# Binder mutations against a cyanobacterial DUF4332 protein

A surface that mixes exposed hydrophobic groups with long, positively charged side chains poses a double problem: a binder must cover the former without stranding the latter away from water or a partner. The site on this DUF4332 domain-containing protein from Cyanophyceae was such a surface.

Target sequence: MANFPIHQLPGISEPQAQALANLGLATTEHLRRQGKSVAQRQALAQTLAVPDRYVAKWVVLAELASLPSVGCTYNGLLLHAGVISIAQLAETATSTLYTRIKRLHVKNMQRADLCPSPDQVSTWIQQAKQAKR

Starting 92-residue minibinder: MKLSKKALKIIDKIKDILQYILVQLPPGDRKGIRKMLDGIFEVEGGIDPNSIEIVKSDIKKAKKSKKKFKKYSKDFDELIELLKELLKVLEE

All structures and binding outcomes here were predictions, with no measurements behind them. Each variant was made from the reference, the best design so far, and compared with it. Mutated positions always belong to the binder.

## 1. L8Q and Y20R

L to Q at position 8, with Y to R at position 20, was predicted to impair binding severely. In the binder's first helix, L8 had rested against target K107, and Y20 against target D52, R53 and A56. The variant could not be placed reliably. Arginine near R53 may have been repelled, though neither mutation was tested alone.

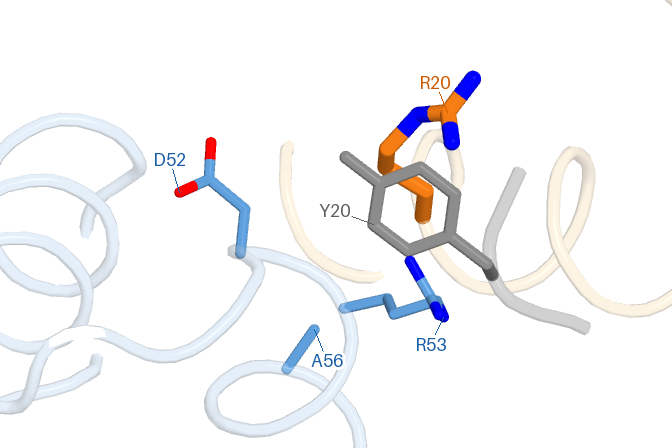
Y20R beside target D52, R53 and A56, with the old side chain gray, the new one orange and target residues blue. Only one of the repeated predictions is pictured each time, with dashes for its possible hydrogen bonds; only those that persist from model to model count as bonds in the text.

## 2. V23E and F41E

Predicted affinity fell sharply with V to E at position 23 and F to E at position 41. V23 had covered target V60 and I84, while F41, in the second helix, had covered target A81, G82 and R100. No dependable binding mode emerged, plausibly because burying carboxylates on largely nonpolar patches is costly.

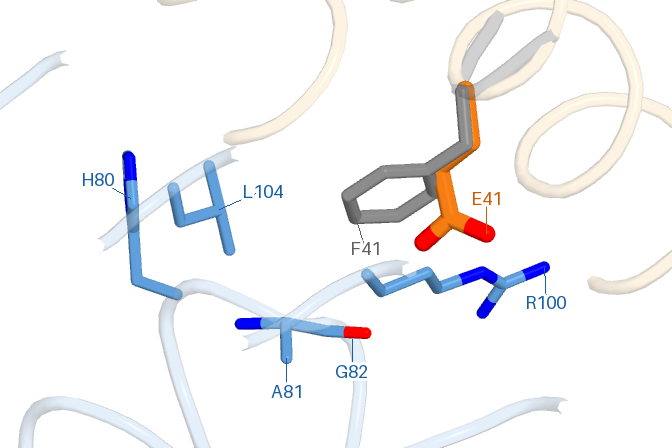
F41E, overlaid on the reference pose, with target H80, A81, G82, R100 and L104.

## 3. L8A and R34V

L to A at position 8 and R to V at position 34 were together strongly disfavored by the calculation. L8 had contacted target K107, and R34, in the second helix, had hydrogen-bonded to target Q88. The shorter replacements may have lacked the reach, but the variant's placement was too uncertain to tell.

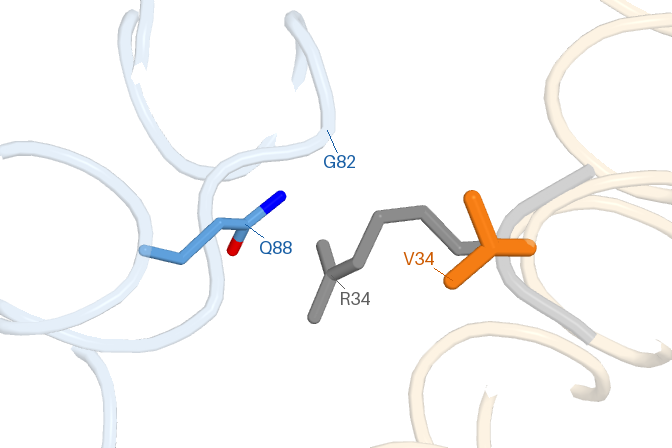
R34V with target G82 and Q88.

## 4. Q24D and F41E

With Q to D at position 24 and F to E at position 41, predicted binding was greatly reduced. Q24, in the first helix, had hydrogen-bonded to target R41. Again no reliable complex emerged. The recurrence of F41E suggested that charge suited the patch at target A81 poorly, although it was never isolated.

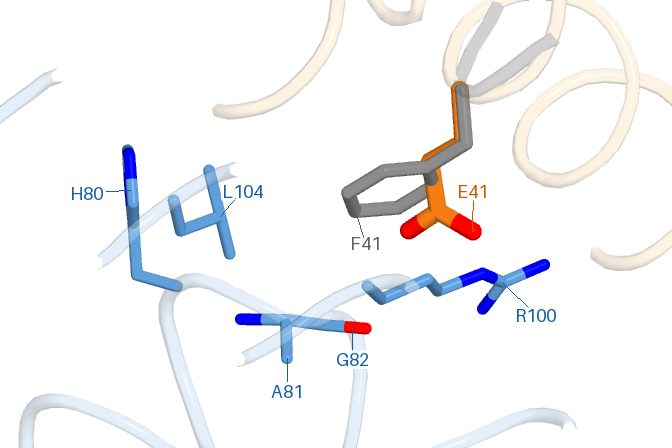
F41E, superimposed on the reference pose, among target H80, A81, G82, R100 and L104.

## 5. Q19R and L37V

Q to R at position 19 with L to V at position 37 was predicted to be roughly neutral and was not kept. In the first helix, Q19 had hydrogen-bonded to the backbone of target L79 and touched I84. Arginine lost the bond but lay against both residues, perhaps compensating. In the second helix, V37 gave up only a marginal contact with target G82.

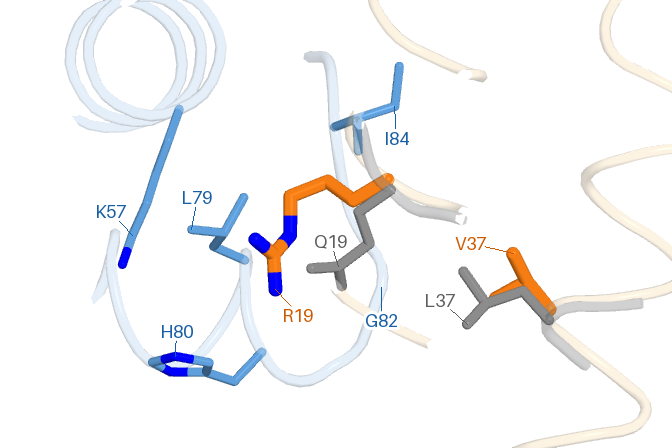
Q19R and L37V with target K57, L79, H80, G82 and I84.

## 6. Q19F and R34L

Predicted affinity fell with Q to F at position 19 and R to L at position 34. F19 covered target L79 and I84, L34 only grazed target Q88, and binder Q24 gained contact with target V38. Both replaced side chains had made hydrogen bonds, and the added nonpolar contact apparently did not repay their joint loss.

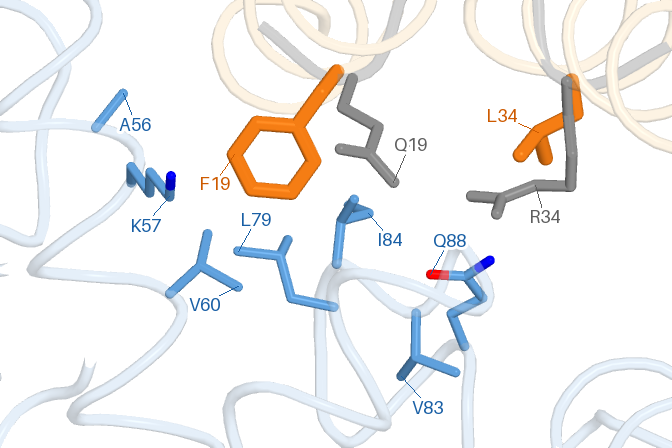
Q19F and R34L with target residues including L79, I84 and Q88.

## 7. D16E and I17V

D to E at position 16 with I to V at position 17 was predicted to improve binding, and this variant became the reference. Neither first-helix position had held a steady target contact. E16 still had none and V17 merely brushed target R53, so the contacts did not explain the gain.

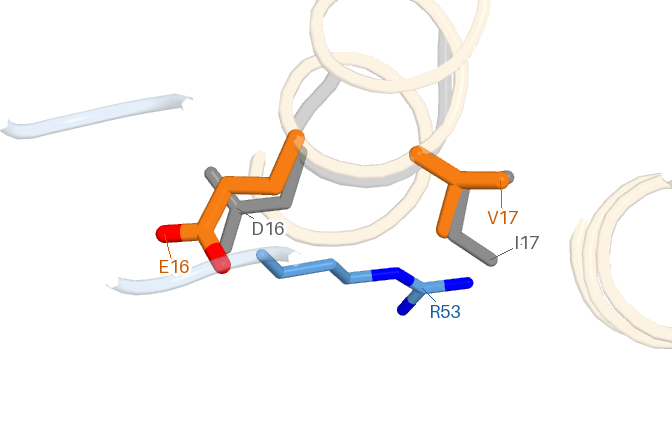
I17V and D16E with target R53.

## 8. L22V, Q24T and L37H

L to V at position 22, Q to T at position 24 and L to H at position 37 were predicted to be highly deleterious together. V22 settled against target I84, and H37 stayed marginal at target G82. T24 lost the hydrogen bond to target R41, probably for lack of reach. Binder Q19 also lost its bond to target L79, and binder L8 left target K107, so the disturbance extended beyond the mutated positions.

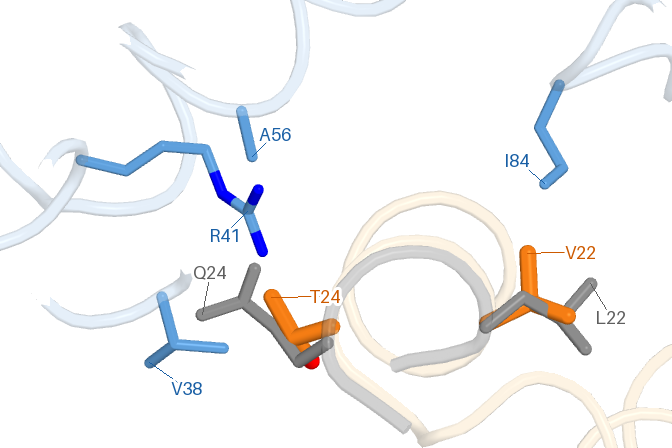
Q24T and L22V with target V38, R41, A56 and I84.

## 9. Y20F and L37F

The calculation strongly disfavored Y to F at position 20 combined with L to F at position 37. F20 kept the contacts with target D52, R53 and A56, while F37 pressed against target G82. The contacts offered no clear cause; the missing hydroxyl and the extra bulk at position 37 were both candidates.

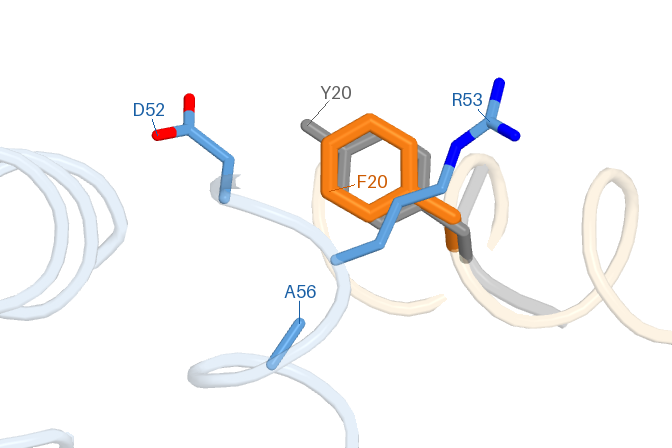
Y20F with target D52, R53 and A56.

## 10. Q19F and F41L

Predicted binding was essentially unchanged by Q to F at position 19 and F to L at position 41, so the reference stood. L41 retained target A81 and R100 but released G82, which F19 now covered along with L79 and I84. Binder K15 gained hydrogen bonding to target H80, possibly offsetting the loss of Q19's hydrogen bond and of L8's contact with target K107.

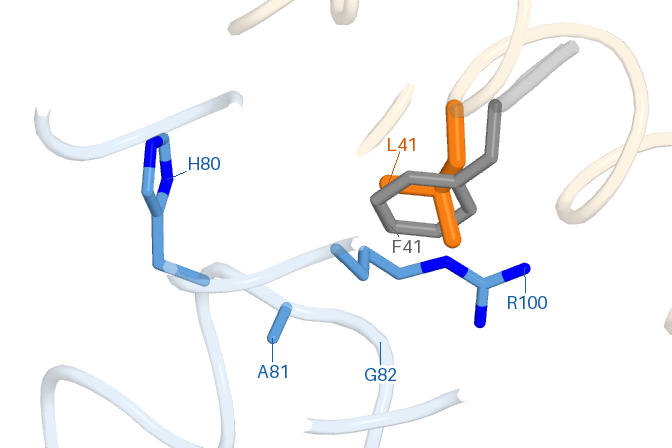
F41L with target H80, A81, G82 and R100.

## 11. K15I, Y20E and D38T

K to I at position 15, Y to E at position 20 and D to T at position 38 made predicted affinity fall steeply. The binder shifted: I15 met target R100, E20 paired with target K57, and binder D12 paired with target R100 and R103. These gains seemingly could not replace the Y20 ring contacts, D38's salt bridge to target R100 and the hydrogen bonding to target R41.

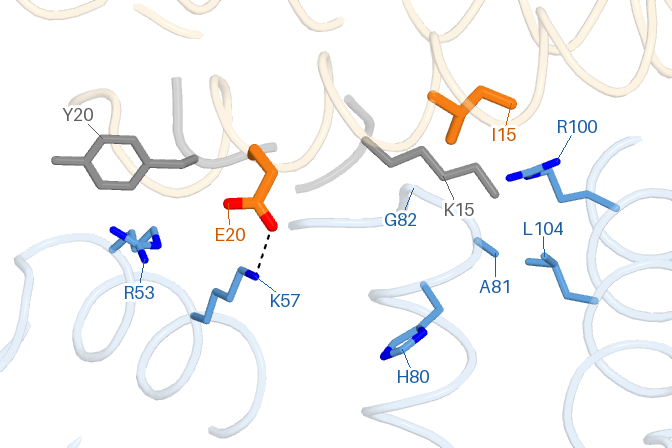
Y20E and K15I with target residues including R53, K57, H80 and R100.

## 12. L8I, Q19Y and R34T

L to I at position 8, Q to Y at position 19 and R to T at position 34 were predicted to be about neutral and were not carried forward. I8 and T34 made no lasting target contact. Y19, however, hydrogen-bonded to the backbone of target L79 and H80 and spread over those residues, G82 and I84. A ring bearing a donor may have balanced the losses.

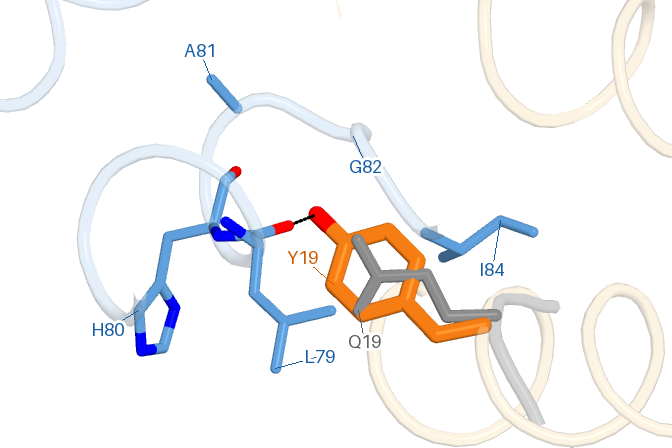
Q19Y with target L79, H80, A81, G82 and I84.

## 13. Y20E, V23T and E44D

Y to E at position 20, V to T at position 23 and E to D at position 44 were predicted to impair binding greatly. E20 kept only target R53 of the tyrosine's partners, and T23 brought a hydroxyl to the nonpolar patch at target V60 and I84. In the second helix, D44 paired with target R103 instead of K107. The links from binder Q24 to target R41 and from binder D75 to target R53 also vanished, leaving several plausible causes.

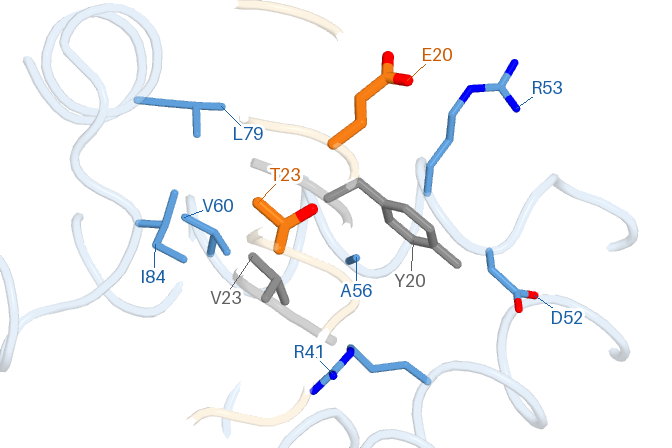
V23T and Y20E with target residues including R41, R53, A56, V60 and I84.

## 14. L8Y, Q19W and F41L

L to Y at position 8, Q to W at position 19 and F to L at position 41 were favored by the calculation, giving a new reference. Y8 stayed against target K107, and L41 against target A81 and R100. W19 preserved the hydrogen bond to the backbone of target L79 while covering L79, H80 and I84. Binder K15 also bonded to target H80, and the inherited E16 formed a salt bridge with target K57.

Tryptophan offers both a broad surface and a donor, which may explain the advantage over variant 10, but Y8 could also have contributed.

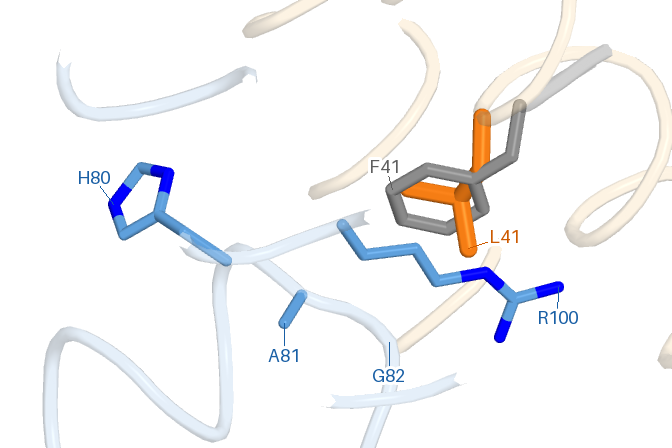
F41L beside target H80, A81, G82 and R100.

## 15. Y20K and V23W

Y to K at position 20 with V to W at position 23 greatly reduced predicted binding. No trustworthy arrangement of the complex was found. Lysine would have put positive charge near target R53, and tryptophan may have been too large for valine's place against target V60 and I84.

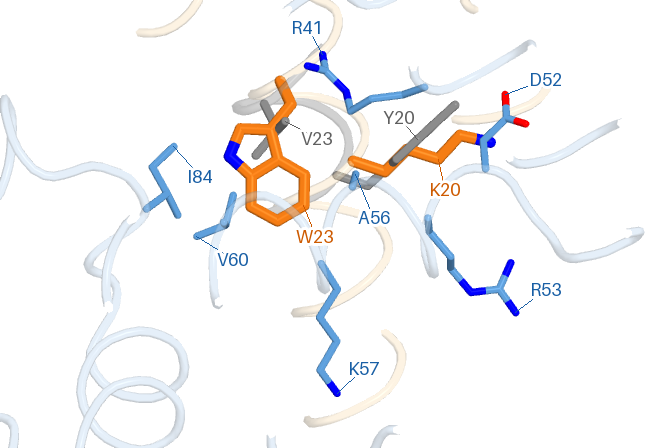
V23W and Y20K with target residues including D52, R53, V60 and I84.

## 16. G45W and D75Q

G to W at position 45 and D to Q at position 75 were jointly predicted to be very deleterious. W45, in the second helix, lay across target R100 and R103, and its backbone bonded to K107. However, binder Y8 and D12 lost hold of target K107, and Q75, in the fourth helix, lost the salt bridge to target R53. The new contacts apparently counted for less than those lost.

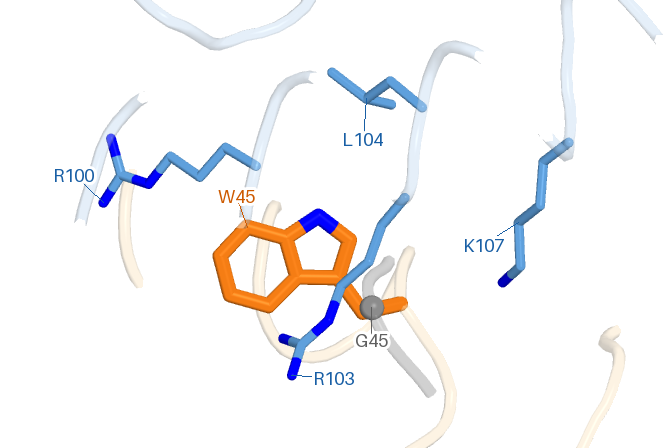
G45W with target R100, R103, L104 and K107.

## 17. I11V, K13Q and N50D

I to V at position 11, K to Q at position 13 and N to D at position 50 left predicted binding about unchanged, and the reference was retained. Positions 11 and 13, in the first helix, and 50, in a loop, had no persistent target contact before or after. Binder L22 gained contact with target I84, without evident benefit.

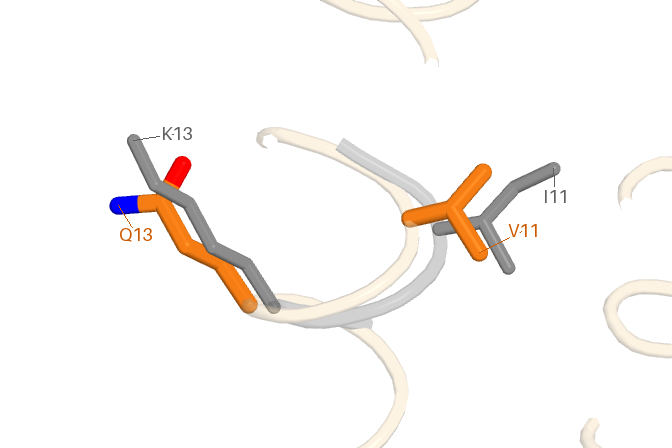
I11V and K13Q, with no target residue near enough to be drawn.

## The resulting design and what the target wants

The best design was variant 14, predicted to bind better than the start. It carried L8Y, D16E, I17V, Q19W and F41L.

Final sequence: MKLSKKAYKIIDKIKEVLWYILVQLPPGDRKGIRKMLDGILEVEGGIDPNSIEIVKSDIKKAKKSKKKFKKYSKDFDELIELLKELLKVLEE

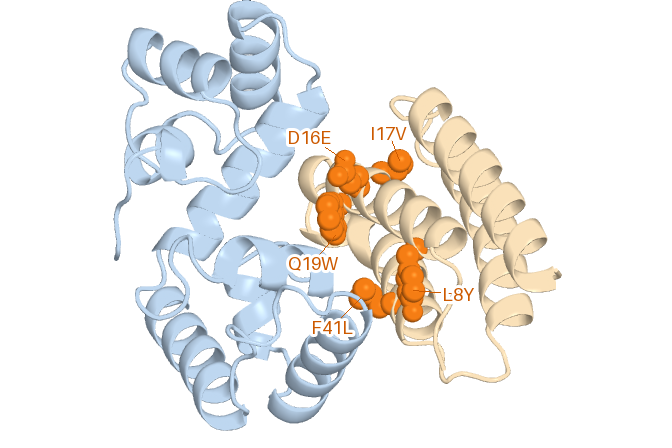
The final complex, with the target pale blue, the binder pale orange and side chains that differ from the start as orange spheres.

Because mutations always came in groups, preferences at single positions remained inferences. The predictions favored a nonpolar center on the binder: a large ring with a donor at position 19, over target L79, H80 and I84; tyrosine at 20, against D52, R53 and A56; compact valine at 23, against V60 and I84; and leucine or phenylalanine at 41, against A81 and R100.

Around that center, the favored design kept Q24 bonded to target R41 and met the target's positive charges with acids: binder D12 and E44 with K107, E16 with K57, D38 with R100, E42 with R103, and D75 and E78 with R53. Binder Y8 and R34 added contacts, although those positions had disengaged without net predicted cost alongside Y19.

The calculation disfavored every variant that replaced Y20, shortened Q24, made position 23 polar or bulky, charged position 41, put a ring at 37 or 45, or removed the acid at 38 or 75. New salt bridges or extra covered surface did not by themselves assure better predicted binding.